Substitutions in a nanobody against a GYD domain-containing protein

The target is a GYD domain-containing protein from the Terrabacteria group: MLRPIPSAREGGTEMPVYVTLIKWTDQGRKAAADLPARVAQVDQRIQQAGGKVLGNYLTMGRFDQVAVIEVPDDETAAKLAIVVAGRGNATTETLRAFTMEEMKKLI

The starting nanobody, numbered sequentially along its chain, is: DVQLQASGGGSVQAGGSLRLSCVASQNIFSKSANGWYRQVPGSQRERVALIYKDNATYAGSVEGRFTISRDNAKNSIYLQMNNLKPEDSAVYYCRAGRSRIYWGQGTQVTVSS

All structures and binding outcomes here are computed predictions, not measurements.

The first design is Ala56Tyr + Tyr58Asn, in the binder's CDR2. Ala56 grazes the target's Gly12 and Thr13, while Tyr58 rests on Gly12 and forms a backbone-to-backbone hydrogen bond with Thr13. For this variant, the predicted strength of binding shrinks. No reliable pose emerges, so there are no new contacts to explain the loss, and the starting nanobody remains the incumbent, the best design so far.

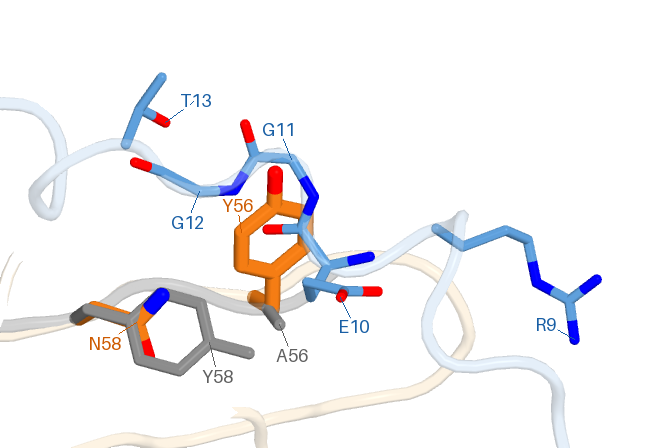
Ala56Tyr + Tyr58Asn laid onto the earlier pose near the target's Gly12 and Thr13, with old side chains gray, new ones orange and target residues blue. Here and below, any dashes link polar atoms that lie close in one sampled model; the description keeps to bonds found in a majority of the models.

Next is Tyr52Phe + Tyr58Pro. The binder's Tyr52, also in CDR2, lies against the target's Pro72 and Asp73, and Tyr58 holds the backbone of Thr13. If the binder takes on this pair, its engagement with the target will likely be impaired. Its placement is again uncertain. Proline lacks an amide hydrogen and restricts the chain, which could disturb the backbone pairing, though neither substitution is tested alone.

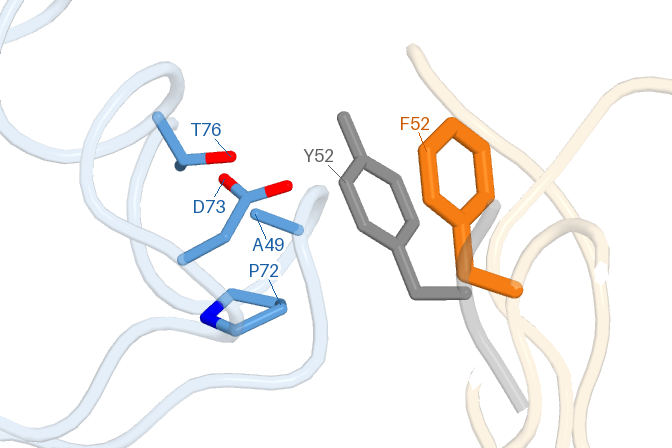
Tyr52Phe laid onto the earlier pose, with the target's Ala49, Pro72, Asp73 and Thr76.

Asn55Lys + Ser99Glu spans two binder loops. Asn55 in CDR2 brushes the target's Arg9, and Ser99 in CDR3 hydrogen-bonds through its backbone to the target's Gln48. With these substitutions, predicted binding goes up. Lys55 only skims the target's Ile5 and Glu99 keeps the backbone bond, so neither side chain explains the gain. It may be indirect, since the binder's Tyr52 now meets Ala49 and hydrogen-bonds to Thr76. This design becomes the incumbent.

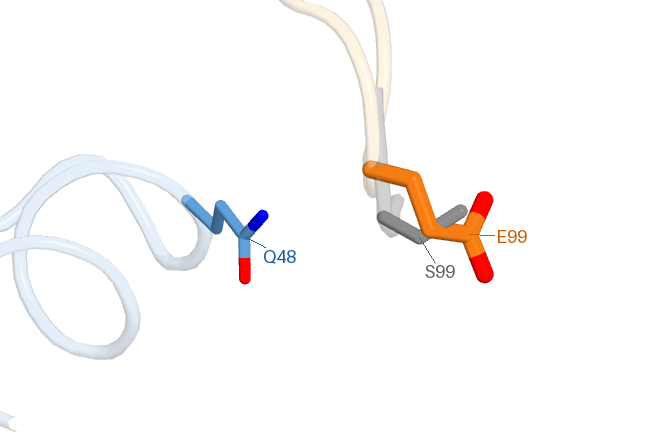
Ser99Glu beside the target's Gln48.

In Ala33Gly + Tyr58His, the binder gives up a CDR1 alanine that sits against the target's Ala49, and a tyrosine that now lies on Ser7 while still pairing with Thr13. This variant, set against the incumbent, is predicted to be a much weaker binder. It finds no dependable pose. Both substitutions remove nonpolar surface, and glycine may also loosen CDR1, but their shares cannot be separated.

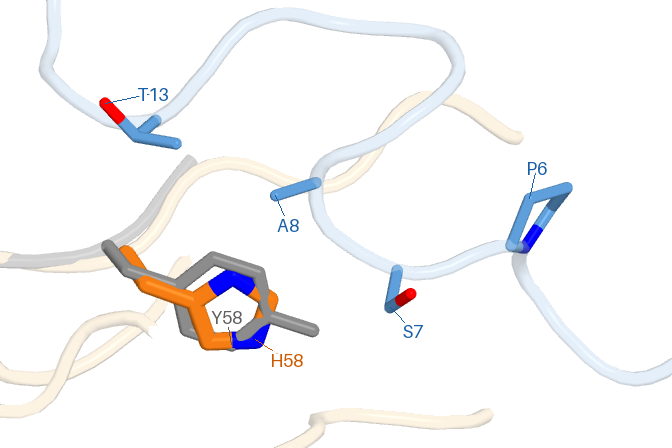
Tyr58His laid onto the earlier pose, near the target's Pro6, Ser7, Ala8 and Thr13.

Leu50Gly changes a single CDR2 residue, a leucine that nestles against the target's Gly50. There is reason to expect that it makes binding far weaker. The complex can no longer be modelled with confidence. A target glycine offers no side chain, so the binder probably has to supply the bulk that fills this spot, and facing it with another glycine would leave a gap.

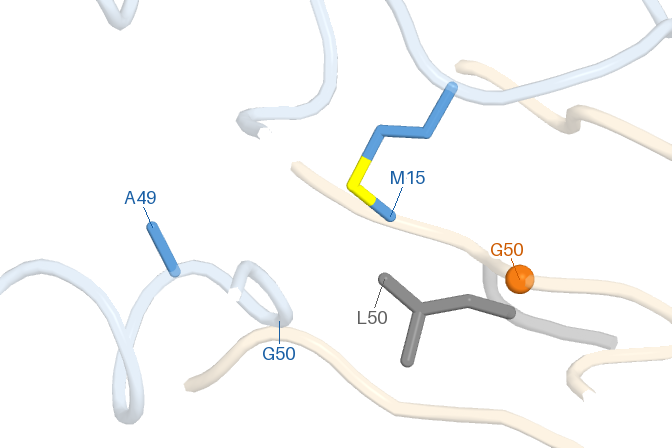
Leu50Gly with the target's Met15, Ala49 and Gly50.

The following design is Ala56Tyr + Gly97Arg. The binder's Ala56 lightly touches the target's Ile5, Pro6 and Gly12, and Gly97 in CDR3 is just within reach of Gln48. For this variant, the predicted strength of binding shrinks sharply. No trustworthy pose is found. Two very small residues become large ones, so crowding is plausible at either site.

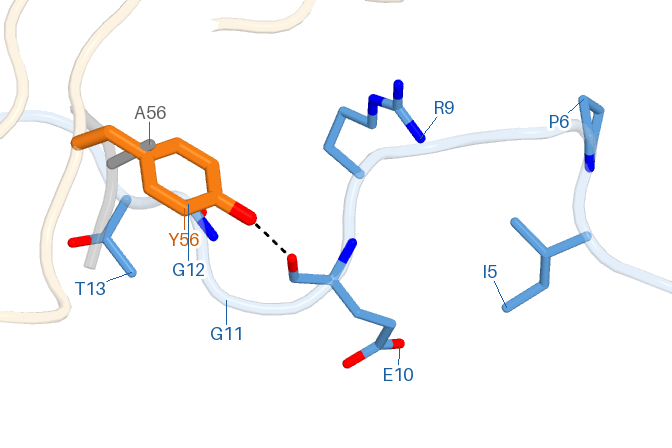
Ala56Tyr beside the target's Ile5, Pro6 and Gly12.

Lys53Arg alters a CDR2 lysine that forms salt bridges with the target's Asp73 and Glu75, close to the like charge of the target's Lys79. If the binder takes on this substitution, its engagement will likely be preserved. Arginine makes the same salt bridges, suggesting that this acidic patch accepts either positive side chain. The hydrogen bond from the binder's Tyr52 to Thr76 disappears at no evident cost. The incumbent keeps its lysine.

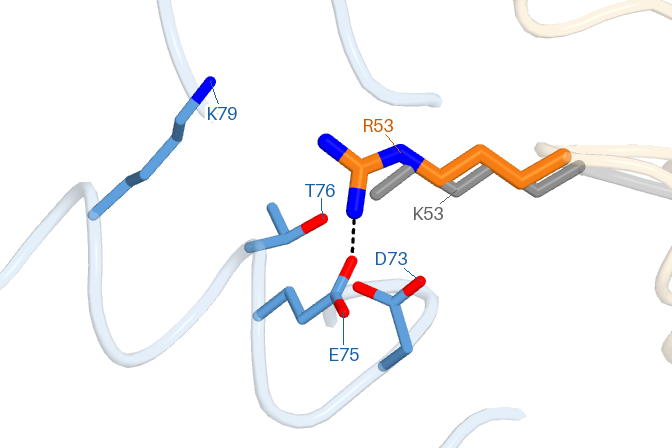
Lys53Arg among the target's Asp73, Glu75, Thr76 and Lys79.

Tyr52Phe + Thr57Ile removes hydroxyl groups from CDR2. The binder's Tyr52 contacts the target's Ala49 and Pro72 and hydrogen-bonds to Thr76, while Thr57 lies along Glu14 and Met15. What happens to predicted binding is that it goes up. Phe52 retains only Pro72, while Ile57 keeps the threonine's partners and reaches Pro72 as well. Methionine and proline offer a greasy surface, which probably suits this more hydrophobic pair. Both substitutions pass into the new incumbent.

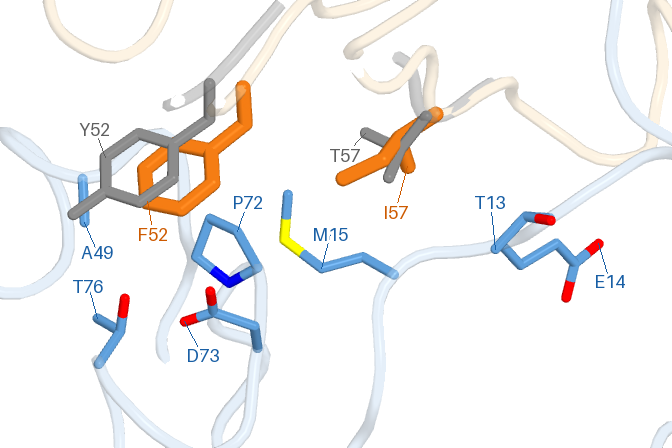
Thr57Ile + Tyr52Phe around the target's Glu14, Met15, Pro72 and Thr76.

Next comes Tyr58Arg + Arg95Gly. The binder's Tyr58 now holds only its backbone bond to the target's Thr13, and Arg95 in CDR3 hydrogen-bonds to the backbone of the target's Gln47 and Gln48. Set against the incumbent, this variant is a far weaker binder in the prediction. Its position on the target is unresolved. Arginine is well suited to donating hydrogen bonds to carbonyls near a helix end, and glycine at 95 cannot replace that reach, which may account for the loss.

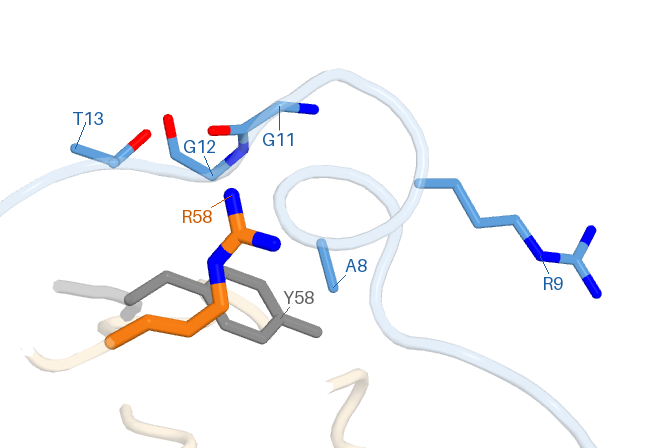
Tyr58Arg near the target's Arg9, Gly11, Gly12 and Thr13.

Ser32Pro + Leu50Asn replaces a CDR1 serine with no steady target contact, along with the binder leucine that covers the target's Gly50. There is reason to expect that this makes binding much weaker. No convincing pose results. A shorter, polar asparagine probably fills the leucine's place poorly, in keeping with Leu50Gly, although the proline could also distort CDR1.

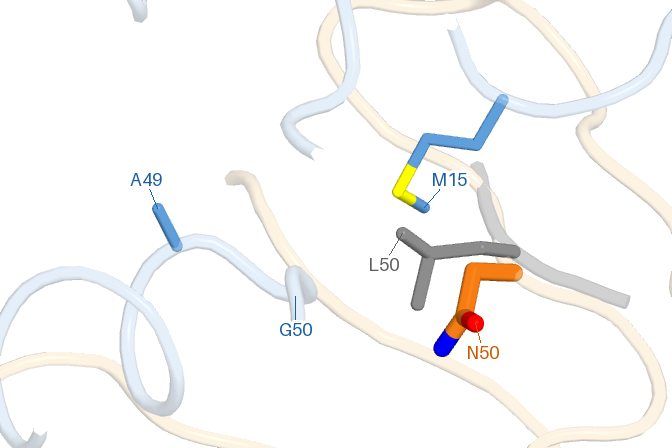
Leu50Asn with the target's Met15, Ala49 and Gly50.

Phe52Tyr + Ile57Gln revisits the binder residues that meet at the target's Pro72, where Ile57 also contacts Glu14 and Met15. For this variant, the predicted strength of binding drops steeply. Tyr52 regains its hydrogen bond to Thr76, and Gln57 stays on Met15 but trades its packing against Pro72 for a hydrogen bond to that residue's backbone. The binder's Ala33 and Ile101 also lose touch with Ala49 and Gln47, respectively. Added hydrogen bonds seem a poor exchange for nonpolar packing here.

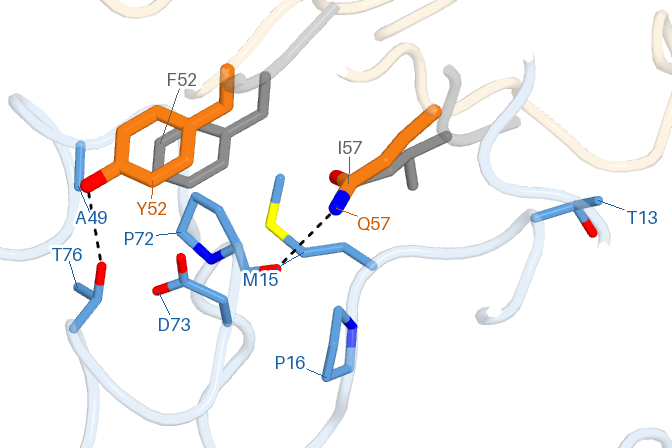
Ile57Gln + Phe52Tyr around the target's Met15, Pro72 and Thr76.

In Ala56Ser + Ile57Val, the binder changes an alanine that grazes the target's Thr13 and the isoleucine spanning Glu14, Met15 and Pro72. If it takes on both, its engagement will likely be severely impaired. The model settles on no reliable pose. Valine is hydrophobic but may, like the original threonine, be too short to reach Pro72. The serine could contribute too.

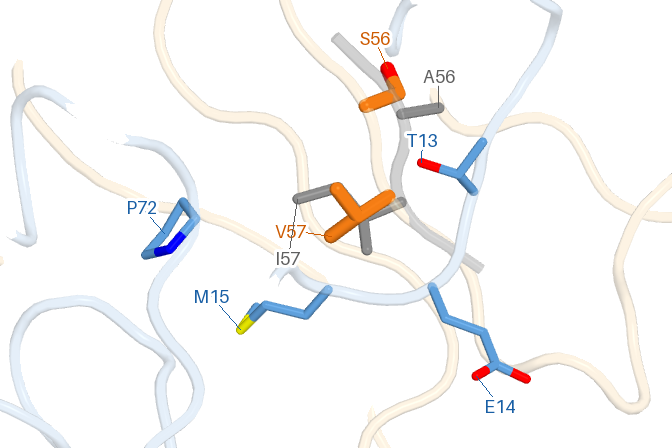
Ile57Val + Ala56Ser beside the target's Thr13, Glu14, Met15 and Pro72.

Tyr58Arg now appears alone, replacing a binder tyrosine that holds the target's Thr13 only through its backbone. With this substitution, predicted binding goes up. Arg58 keeps that bond, lies along Gly12 and Thr13, and hydrogen-bonds to the backbone of Gly12. The binder's Ala56 also pairs with the Thr13 backbone and its framework Glu63 gains a salt bridge with the target's Lys105, although Ala33 leaves Ala49 and Ile57 leaves Glu14.

A long side chain tipped with hydrogen-bond donors appears to suit the exposed backbone of this glycine-rich loop. The result also points to Arg95Gly as the damaging half of Tyr58Arg + Arg95Gly. This design becomes the incumbent.

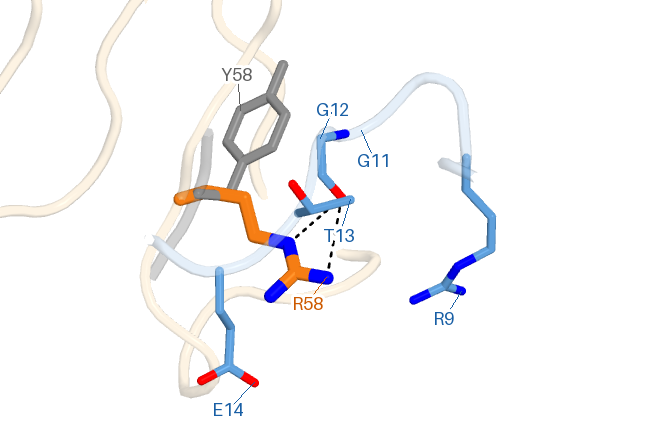
Tyr58Arg along the target's Gly11, Gly12, Thr13 and Glu14.

Leu50Phe + Arg58Lys changes the binder leucine over the target's Gly50 and the arginine gripping Gly12 and Thr13. The variant, set against the incumbent, is predicted to be a much weaker binder. Phe50 touches Met15 as well as Gly50, and the binder's Ile57 and Gly60 regain Glu14. However, Lys58 keeps only the backbone pairing with Thr13, and the Glu63 salt bridge to Lys105 is lost. Positive charge alone may be insufficient at 58, or the ring at 50 may be too bulky.

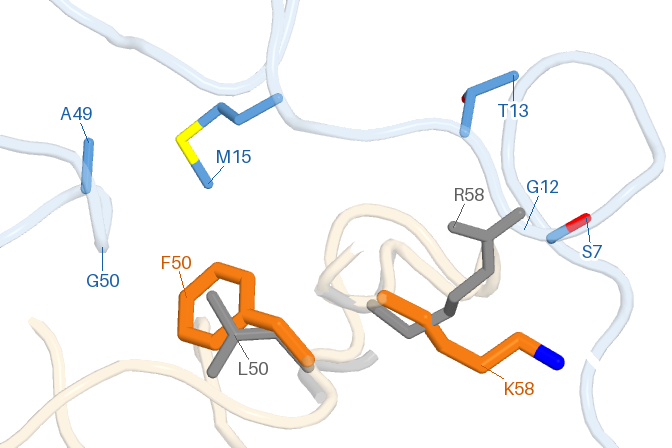
Arg58Lys + Leu50Phe, with the old binder laid onto the new pose, near the target's Gly12, Thr13, Met15 and Gly50.

Ala56Asn substitutes the binder alanine whose backbone pairs with the target's Thr13. There is reason to expect that it makes binding neither stronger nor weaker. Asn56 keeps that bond and adds nothing steady, as fits a contact made by the main chain. The incumbent stands.

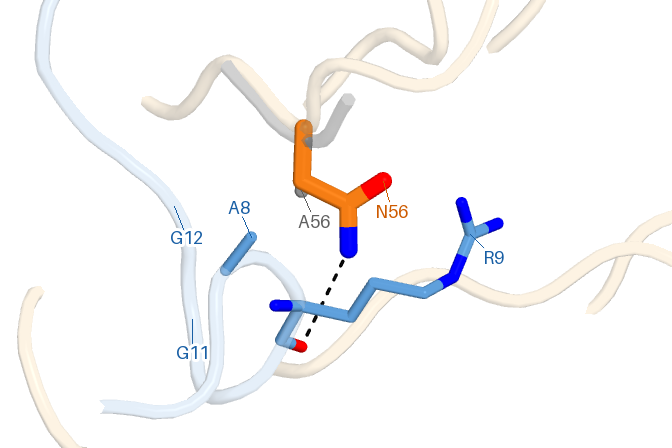
Ala56Asn near the target's Ala8, Arg9, Gly11 and Gly12.

Ala56Ile puts a branched, nonpolar side chain at the same binder position opposite the target's Thr13. For this variant, the predicted strength of binding persists. Ile56 keeps the backbone bond and leans on Gly12. The pose shifts, so that the binder's Lys55 hydrogen-bonds to the backbone of Pro72 while Ile57 slips off that proline. Gains and losses may cancel, and Ala56 is retained.

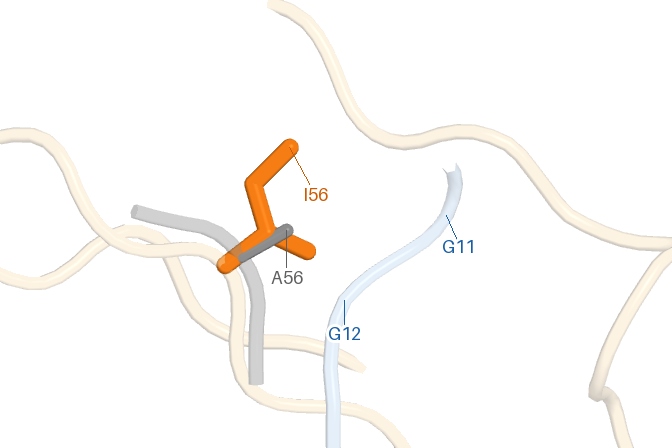
Ala56Ile beside the target's Gly11 and Gly12.

Arg58Asn + Arg95His replaces the binder arginines that hydrogen-bond to target backbone, at Gly12 and at Gln47 and Gln48, respectively. If the binder takes on this pair, its engagement will likely be greatly impaired. Asn58 only brushes Thr13, and His95 only brushes Gln47. The binder's Ala56 loses its Thr13 bond and Glu63 its salt bridge, and new contacts with the target's Ile5, Ala49 and Asp73 do not compensate. The shorter side chains probably cannot span the distances that arginine does.

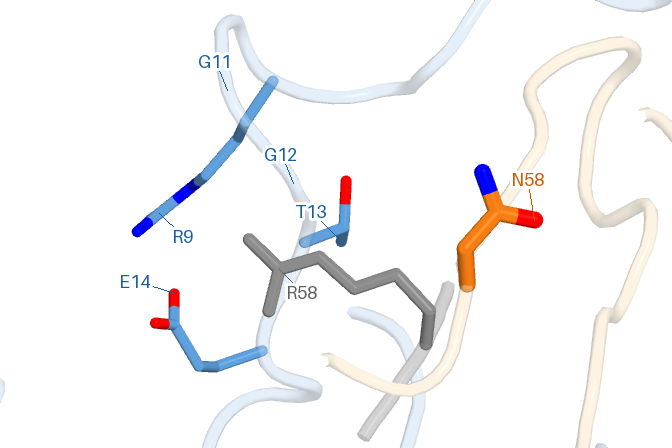
Arg58Asn near the target's Gly11, Gly12, Thr13 and Glu14.

The best design overall is the one completed by Tyr58Arg alone, carrying Tyr52Phe + Asn55Lys + Thr57Ile + Tyr58Arg + Ser99Glu. It is predicted to bind far better than the start, with moderate confidence in the modelled interface.

Its sequence is: DVQLQASGGGSVQAGGSLRLSCVASQNIFSKSANGWYRQVPGSQRERVALIFKDKAIRAGSVEGRFTISRDNAKNSIYLQMNNLKPEDSAVYYCRAGRERIYWGQGTQVTVSS

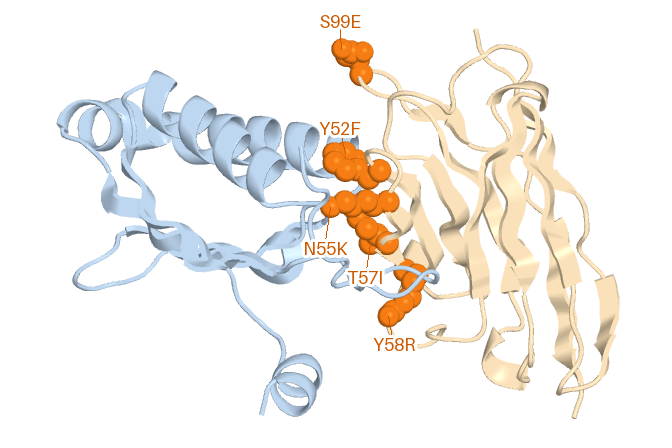
The whole final complex, with the target pale blue, the binder pale orange and the side chains that differ from the start as orange spheres.

Against this target, the predictions favor a nonpolar center in the binder: Leu50 over the target's Gly50, Phe52 on Pro72, and Ile57 bridging Met15 and Pro72. Around it they favor arginines that reach exposed backbone, with Arg58 at the target's Gly12 and Thr13 and Arg95 at Gln47 and Gln48. Binder position 53 takes lysine or arginine opposite Asp73 and Glu75. The framework's Arg47 and Glu63, never varied, complement the target's Glu70 and Lys105, and the binder's Ile101 rests on Gln47. Positions 56 and 99 bond through their backbones, and 56 accepts alanine, asparagine or isoleucine.

The predictions argue against removing the leucine side chain at 50 or the arginine at 95. On the less certain evidence of paired substitutions, they also disfavor a polar or aromatic residue at 50, a shorter or polar one at 57, tyrosine at 56, and asparagine, proline, histidine or lysine at 58.